User: A tryptophan on a strand marks the site I'm looking at on RimI, the ribosomal protein S18 acetylase from Halolactibacillus.

The target is: MIRLAIETDLAAIMGIVKEVIEEMGERGSVQWSSNYPSCEDFLRDIKKSELYVCEQAEGITGMCTFSHTGHEEYGEIPFTTTNALTIKRLAVSPSHRNKGISHQFMAAILQLAEETNKAAINGDTFKNNPHAQKFFLKHEFQWIAERPDDDRDVPLYYFERLLK

The starting minibinder is: MEEDEEERLSLEEIAEILREMPLSDLYKLAEELMEYIKDNGDILLFDAVRRLIKEKAGPAARPFIQEADEFLSRVLRESEDDDDEAAFR

Predicted structure:
């Protein structure tokens, strides 16, 4: 079940983050680290009522932020519209993969976008994250732009799905 | 060395190059990509070319676009990647 996160979920969320960082390191992907996403990033999202979790009988199996504000640089990206929800900080626990959990998050953000009259969903990932790039393409997102990221020696790729 | 860095064109630069291409060359490029996809960069390029052909050719491209859509769906399904392995910034 996809539900809004609460502060008592943070320990489980950070446990999943640790697992995903270890998995990324084994595959040579370094998008997430001990410095990002932080516990404070997730707490901020919880307080804005934008962080969601997938809860099952055994506990929390994944998280995703549905952001109304996107990232700082989004005003410079040639998205078709600014009336969008941004899908951020998606991860599924490695032990609960291949169960359609990320598809459940996508269905949830699509429903929220409809309820809040958004014209699009947007998001981004790094050039060296083929999993996220394929996920965006599978869900009918269009590659919009690329931007160098000075903090990481890999450009960011930006995607947009128009609703309607 | 500079030739090795040629593929560091921005998305805007790539899109401008594609928009300047004759429609016949866009079809050729799409068909070449359908014969051999090397990496994710080729998948993104194919998607861009497919969308541009759809925009420029309109209804005349319908049989090709159906083939291209089926190809893209197949490539994405046949990837070893599980959707649940995605992680976003």
């Amino acid at each position: 079940m996809i539900r809004l996160a609460i502060e008592t979920d943070l320990a489980a969320i950070m446990g999943i983050v640790k697992e995903v960082i270890e998995e990324m390191g084994e595959r040579g992907s370094v998008q997430w680290s001990s410095n990002y996403p932080s516990c404070e990033d997730f707490l901020r999202d919880i307080k804005k009522s934008e962080l969601y979790v997938c809860e099952q009988a055994e506990g929390i199996t994944g998280m995703c932020t549905f952001s109304h504000t996107g990232h700082e640089e989004y005003g410079e990206i040639p998205f078709t519209t600014t009336n969008a929800l941004t899908i951020k900080r998606l991860a599924v626990s490695p032990s609960h993969r291949n169960k359609g959990i990320s598809h459940q998050f996508m269905a949830a953000i699509l429903q929220l976008a409809e309820e809040t009259n958004k014209a699009a969903i947007n998001g981004d990932t790094f050039k060296n994250n083929p999993h996220a790039q394929k996920f965006f393409l599978k869900h009918e997102f269009q590659w919009i732009a690329e931007r160098p990221d000075d903090d990481r020696d890999v450009p960011l790729y930006y995607f947009e799905r128009l609703l309607k | 060395m500079e030739e090795d860095e040629e593929e560091r064109l921005s998305l805007e630069e790539i899109a401008e190059i594609l928009r300047e291409m004759p429609l016949s060359d866009l079809y050729k490029l799409a068909e070449e990509l359908m014969e051999y996809i090397k990496d994710n960069g080729d998948i993104l390029l194919f998607d861009a070319v497919r969308r541009l052909i759809k925009e420029k050719a309109g209804p005349a491209a319908r049989p090709f676009i159906q083939e291209a859509d089926e190809f893209l769906s197949r490539v994405l399904r046949e990837s070893e990647d599980d959707d649940d392995e995605a992680a976003f910034r």

How do they meet?

Expert: That tryptophan, target W143, lies against binder L11. The binder's third and fourth helices cover target K134 and L137, while its tail runs past the target's R97–S102 stretch to F135 and D124. Structures and outcomes alike are computational: a prediction, not an assay, decides each verdict. Each mutant is built on and compared with the reference, the best design so far.

User: Do L44W, D83L and F88K make this a better binder?

Expert: No, a far worse one is predicted. In the reference, binder L44 rests on target L137, Y157 and F159, binder D83 pairs with target K138, and binder F88 occupies a hydrophobic pocket. Burying lysine there is plausibly costly, but the mutant cannot be placed reliably, and no single mutation can be blamed.

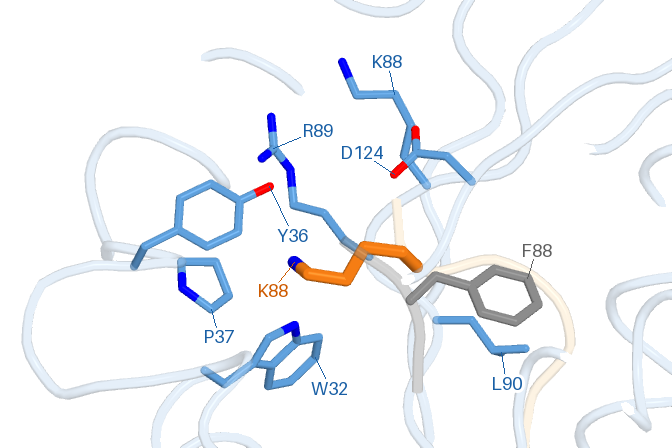
Binder F88K, overlaid on the reference pose, with the old side chain gray, the new one orange and target residues including W32, L90 and D124 blue. The close-ups each come from a single predicted structure, whose polar contacts are dashed; the text follows the consensus of the predictions, so the two can differ.

User: Would you expect I43L and S79E to destabilise the complex?

Expert: No, predicted stability stays about the same. Binder residue 43 only grazes target K134 and L137 either way. Binder E79 gains a salt bridge to target K134 without evident benefit, so the reference stands.

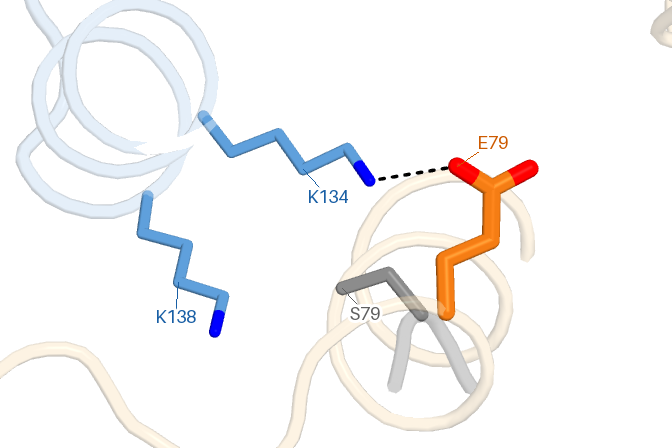
Binder S79E beside target K134 and K138.

User: Does the L9V, R51H, R89Y mutant represent an improvement?

Expert: No; predicted binding is neither better nor worse. Binder residue 9 makes no lasting contact, and H51 still touches target Q142. Binder Y89 gives up salt bridges to target E73 and D124, but the tail gains backbone hydrogen bonds to target R89, which may compensate.

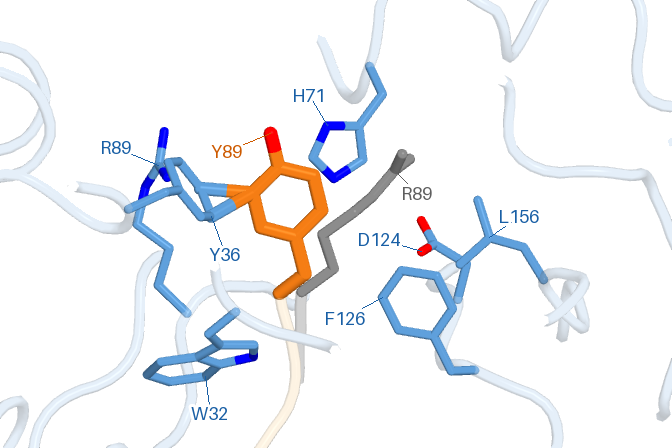
Binder R89Y among target Y36, H71, R89 and D124.

User: Do N40V and A87Q reduce the binder's affinity?

Expert: No, they raise predicted affinity greatly, and this mutant becomes the reference. Binder V40 drops asparagine's hydrogen bonds and nestles against target P130, Q133 and K134, whose carbon atoms may suit a nonpolar neighbour. Binder Q87 reaches target M24 and adds a backbone hydrogen bond to target T125. Either mutation, or both, could be responsible.

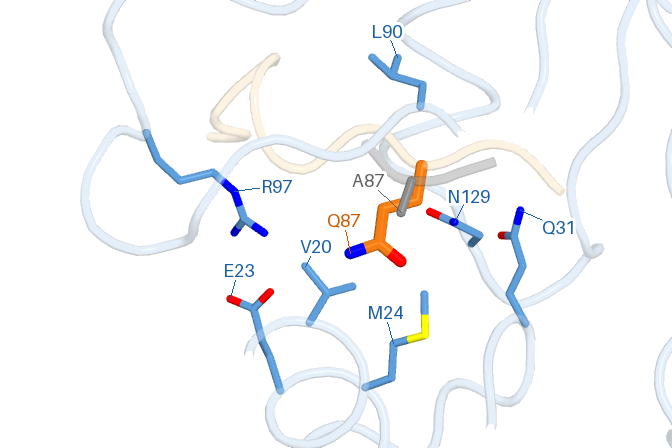
Binder A87Q with target M24, Q31 and N129.

User: Do V40M, D84E and R89K improve binding?

Expert: No, they make predicted binding worse. Binder M40 keeps valine's partners. Binder D84 accepts hydrogen bonds along the target backbone from N98 to S102; the longer glutamate loses those to target K99 and the S102 side chain, suggesting a poorer fit. Binder K89 keeps the salt bridge to target E73 but not D124.

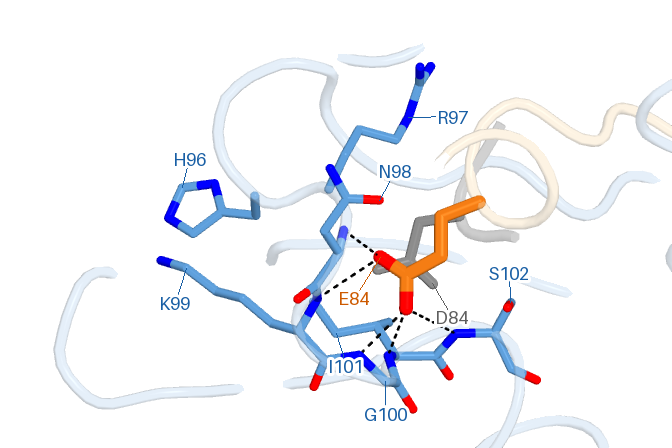
Binder D84E against the target stretch from H96 to S102.

User: Do L11I, A15S and R51L make a better binder?

Expert: No, a worse one, as modelled. Binder I11 holds target W143 but loses Y157, and binder S15 loses alanine's contact with that tryptophan. Binder L51 still meets target Q142. Thinner packing over the two aromatic rings may explain the decline.

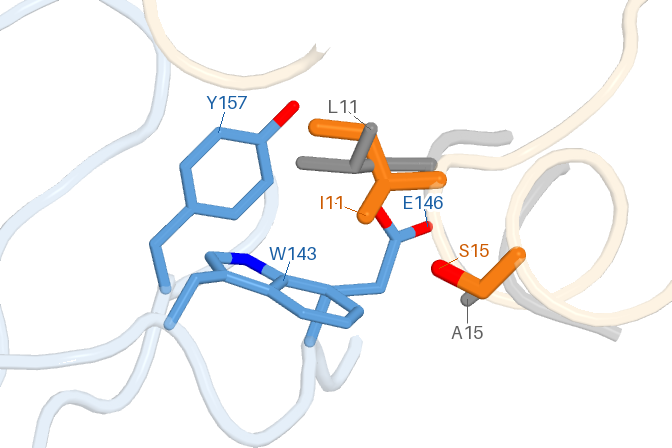
Binder L11I and A15S near target W143, E146 and Y157.

User: Would you expect L76A and E85Q to destabilise the complex?

Expert: Yes, a large destabilisation is predicted. The short binder A76 no longer reaches target K134, though it keeps L137 and K138. Neutral binder Q85 retains its hydrogen bond to target H131 but loses the salt bridge to R27. This mutant alone cannot separate lost packing from lost charge.

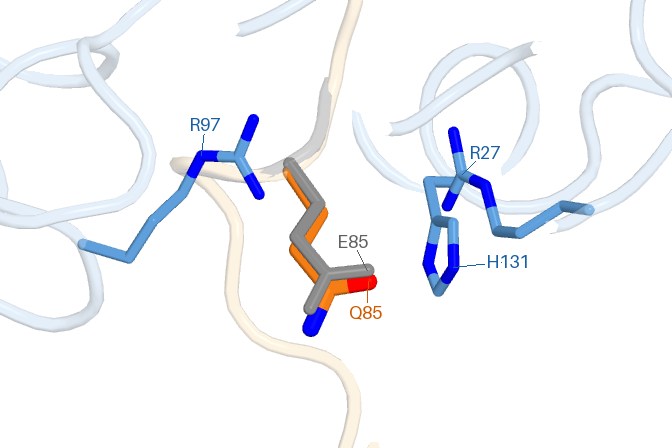
Binder E85Q with target R27, R97 and H131.

User: Is the D47G, D82E mutant an improvement?

Expert: No, a large predicted regression. Binder G47 loses contact with target L137, and glycine may also loosen its helix. Binder E82 leaves target R97 and N98 for H131, while binder D81 loses its salt bridge to target K134.

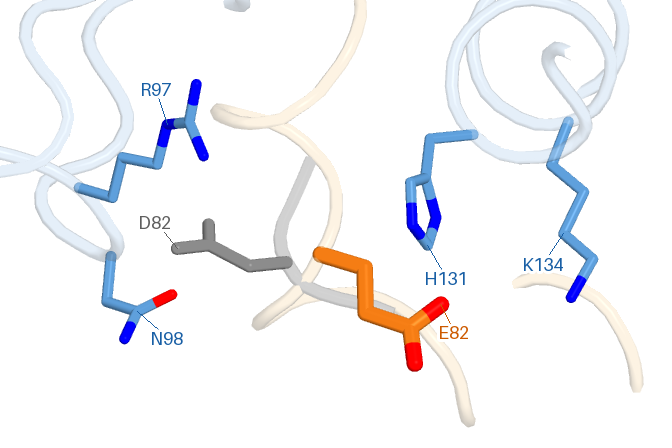
Binder D82E among target R97, N98, H131 and K134.

User: Do L76Y, D81L and E85Y reduce affinity?

Expert: No, they leave computed affinity about as it is. Binder Y76 keeps leucine's partners. Binder L81 trades a salt bridge for packing against target P130, H131 and K134, and binder Y85 makes a similar trade around target E23 and R27. Added surface contact may offset the lost charge pairs.

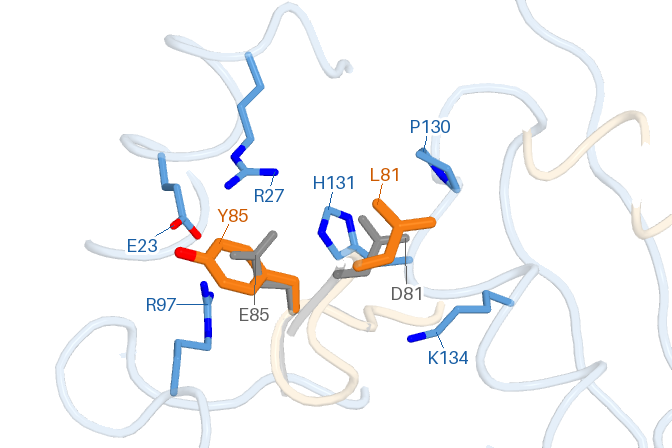
Binder E85Y and D81L with target E23, R27, P130, H131 and K134.

User: Do L11M, I43L and F88I improve binding?

Expert: Yes, predicted binding improves, and all three join the reference. Binder M11 keeps leucine's contacts, and L43 shifts from target L137 to K134. The smaller binder I88 stays against target I87, L90, F135 and F136, while the tail gains backbone hydrogen bonds to target R89 and D124. Isoleucine favors extended backbones and may help that pairing, though its effect is not isolated.

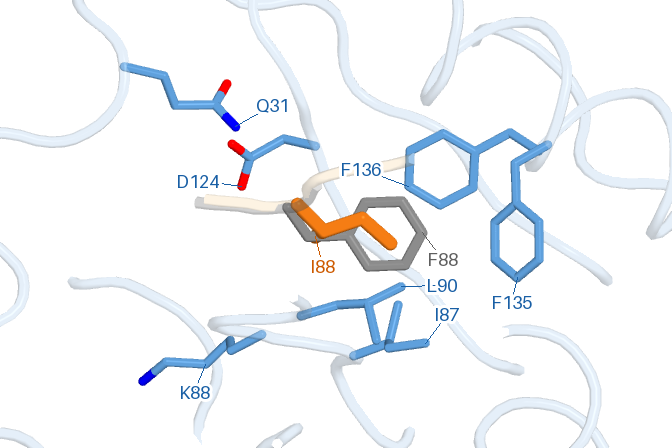
Binder F88I among target I87, L90, F135 and F136.

User: Do E20A, D82E and E85K make this a better binder?

Expert: No, it is predicted to be about the same. Binder residue 20 has no stable partner on the target. Binder E82 again moves to target H131, and binder K85 loses the salt bridge to target R27. This tolerance suggests that the earlier large losses owe more to D47G and L76A than to their companion mutations, although the background differs.

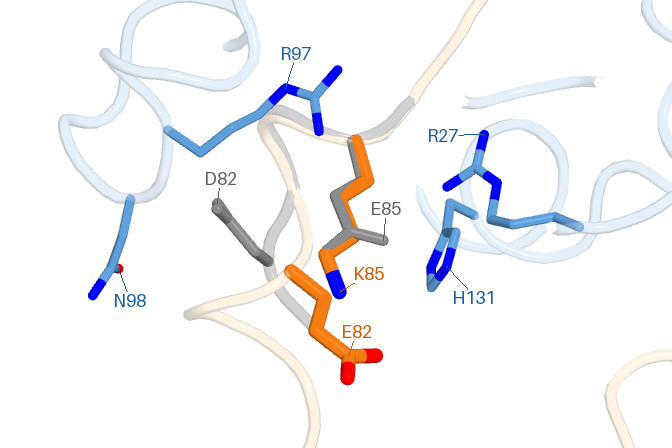
Binder E85K and D82E near target R27, R97, N98 and H131.

User: Would you expect E12R, L76R and D84N to destabilise the complex?

Expert: Yes, it is predicted to be much less stable. Binder R12 withdraws from target W143, and binder R76 gives up packing against target K134 and L137. Binder N84 loses most of aspartate's hydrogen bonds, plausibly because the target loop's backbone NH groups prefer an anion.

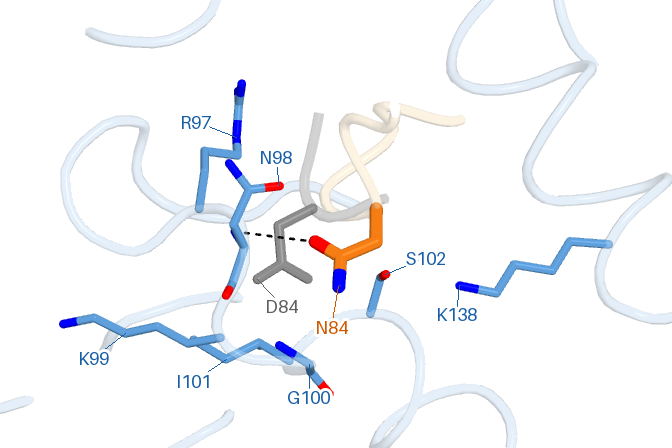
Binder D84N beside the target stretch from R97 to S102.

User: Does E85R with R89T represent an improvement?

Expert: No, a predicted regression. Binder R85 puts positive charge near target R97, though lysine appears tolerated in its place. The short binder T89 loses the salt bridges to target E73 and D124 and, unlike the earlier tyrosine, also loses target Y36. That combined loss may matter.

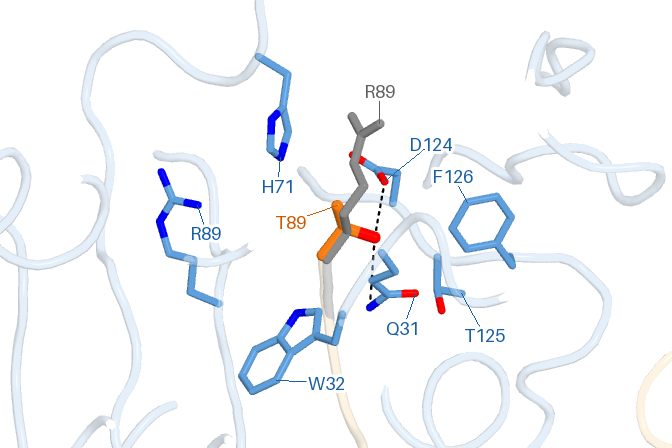
Binder R89T with target W32, H71, R89 and D124.

User: Do L44F and R51V reduce affinity?

Expert: Yes, modelled affinity falls sharply. Binder F44 gains target Q133 and W143 but loses Y157, and binder V51 scarcely reaches target Q142. Binder V40 also loses target P130, so the bulky ring may be nudging the helix out of place.

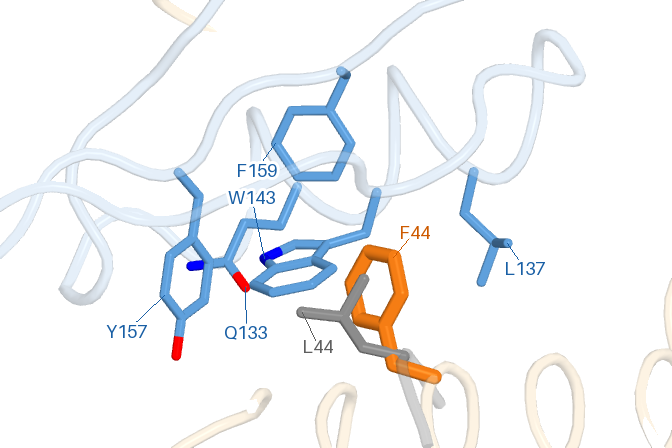
Binder L44F among target Q133, L137, W143, Y157 and F159.

User: Do L43E and L76R improve binding?

Expert: No, predicted binding worsens. Binder E43 only brushes target K134, and binder R76 keeps target K138 but loses K134 and L137. Charged groups probably cover this patch of leucine and lysine stems less well than the leucines they replace.

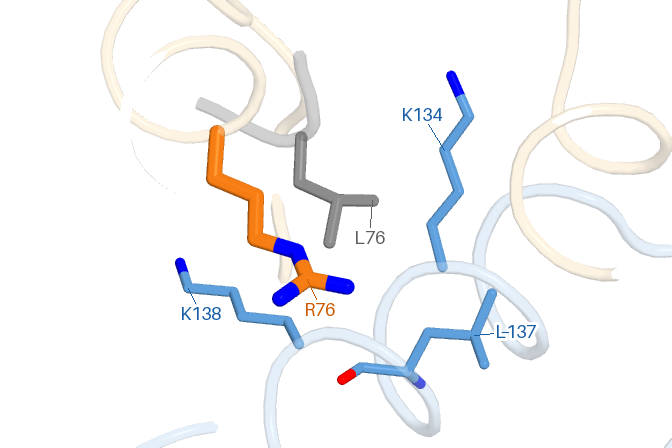
Binder L76R facing target K134, L137 and K138.

User: Do D47Q and D82M make a better binder?

Expert: No, a worse one is expected. Binder Q47 exchanges target L137 for hydrogen bonds to the target backbone at F141 and W143. Binder M82 loses target R97 and the hydrogen bond to N98, but so does the tolerated glutamate, so these contacts do not clearly explain the decline.

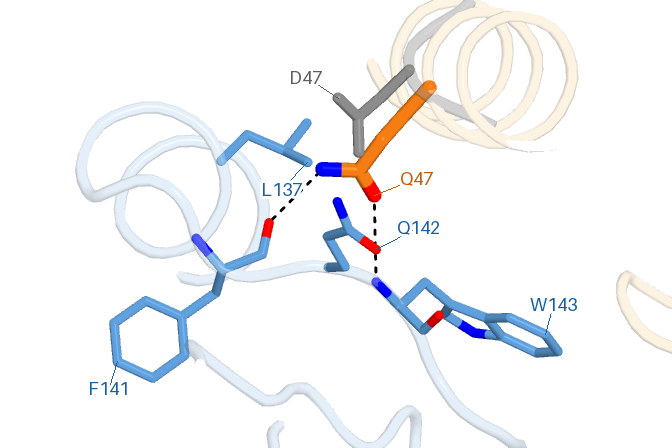
Binder D47Q with target L137, F141, Q142 and W143.

User: Which design comes out best overall?

Expert: The one carrying N40V, A87Q, L11M, I43L and F88I, predicted to bind far better than the start, with a confidently modelled interface.

Its sequence is: MEEDEEERLSMEEIAEILREMPLSDLYKLAEELMEYIKDVGDLLLFDAVRRLIKEKAGPAARPFIQEADEFLSRVLRESEDDDDEAQIR

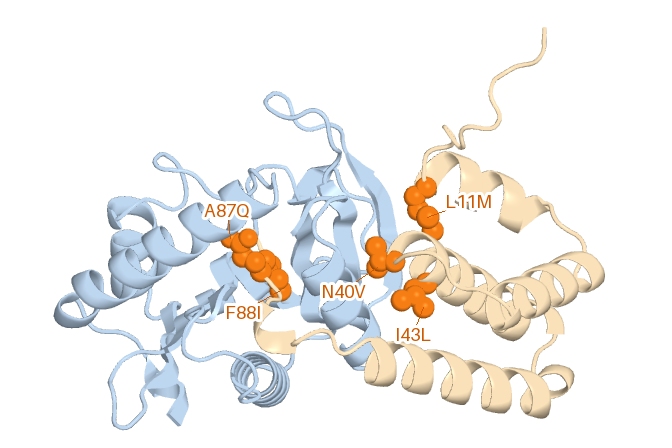
The whole final complex, with the target pale blue, the binder pale orange and side chains that differ from the start as orange spheres.

User: What does this target want from a binder?

Expert: The predictions favor a closely fitted tail and well-packed helices, though grouped mutations make each position's role an inference.

In the binder's tail, they favor aspartate at 84 for the target's N98–S102 backbone, glutamine at 87 against target M24, and a hydrophobic residue such as isoleucine at 88 for the pocket at target F135 and F136. Binder position 89 suits arginine, which reaches target Y36, E73 and D124, with tyrosine apparently tolerated. The charges at binder 81 and 85 look negotiable.

On the binder's helices, they favor methionine or leucine at 11 over target W143 and Y157, valine at 40 against target P130, and leucines at 43, 44 and 76 around target K134 and L137. Tyrosine also seems acceptable at binder 76, and binder D47 is best retained.

In the binder, the predictions argue against lengthening or neutralising D84, burying a charge at 88, shortening R89 to threonine, putting aromatic bulk at 44 or glycine at 47, and making 76 small or charged.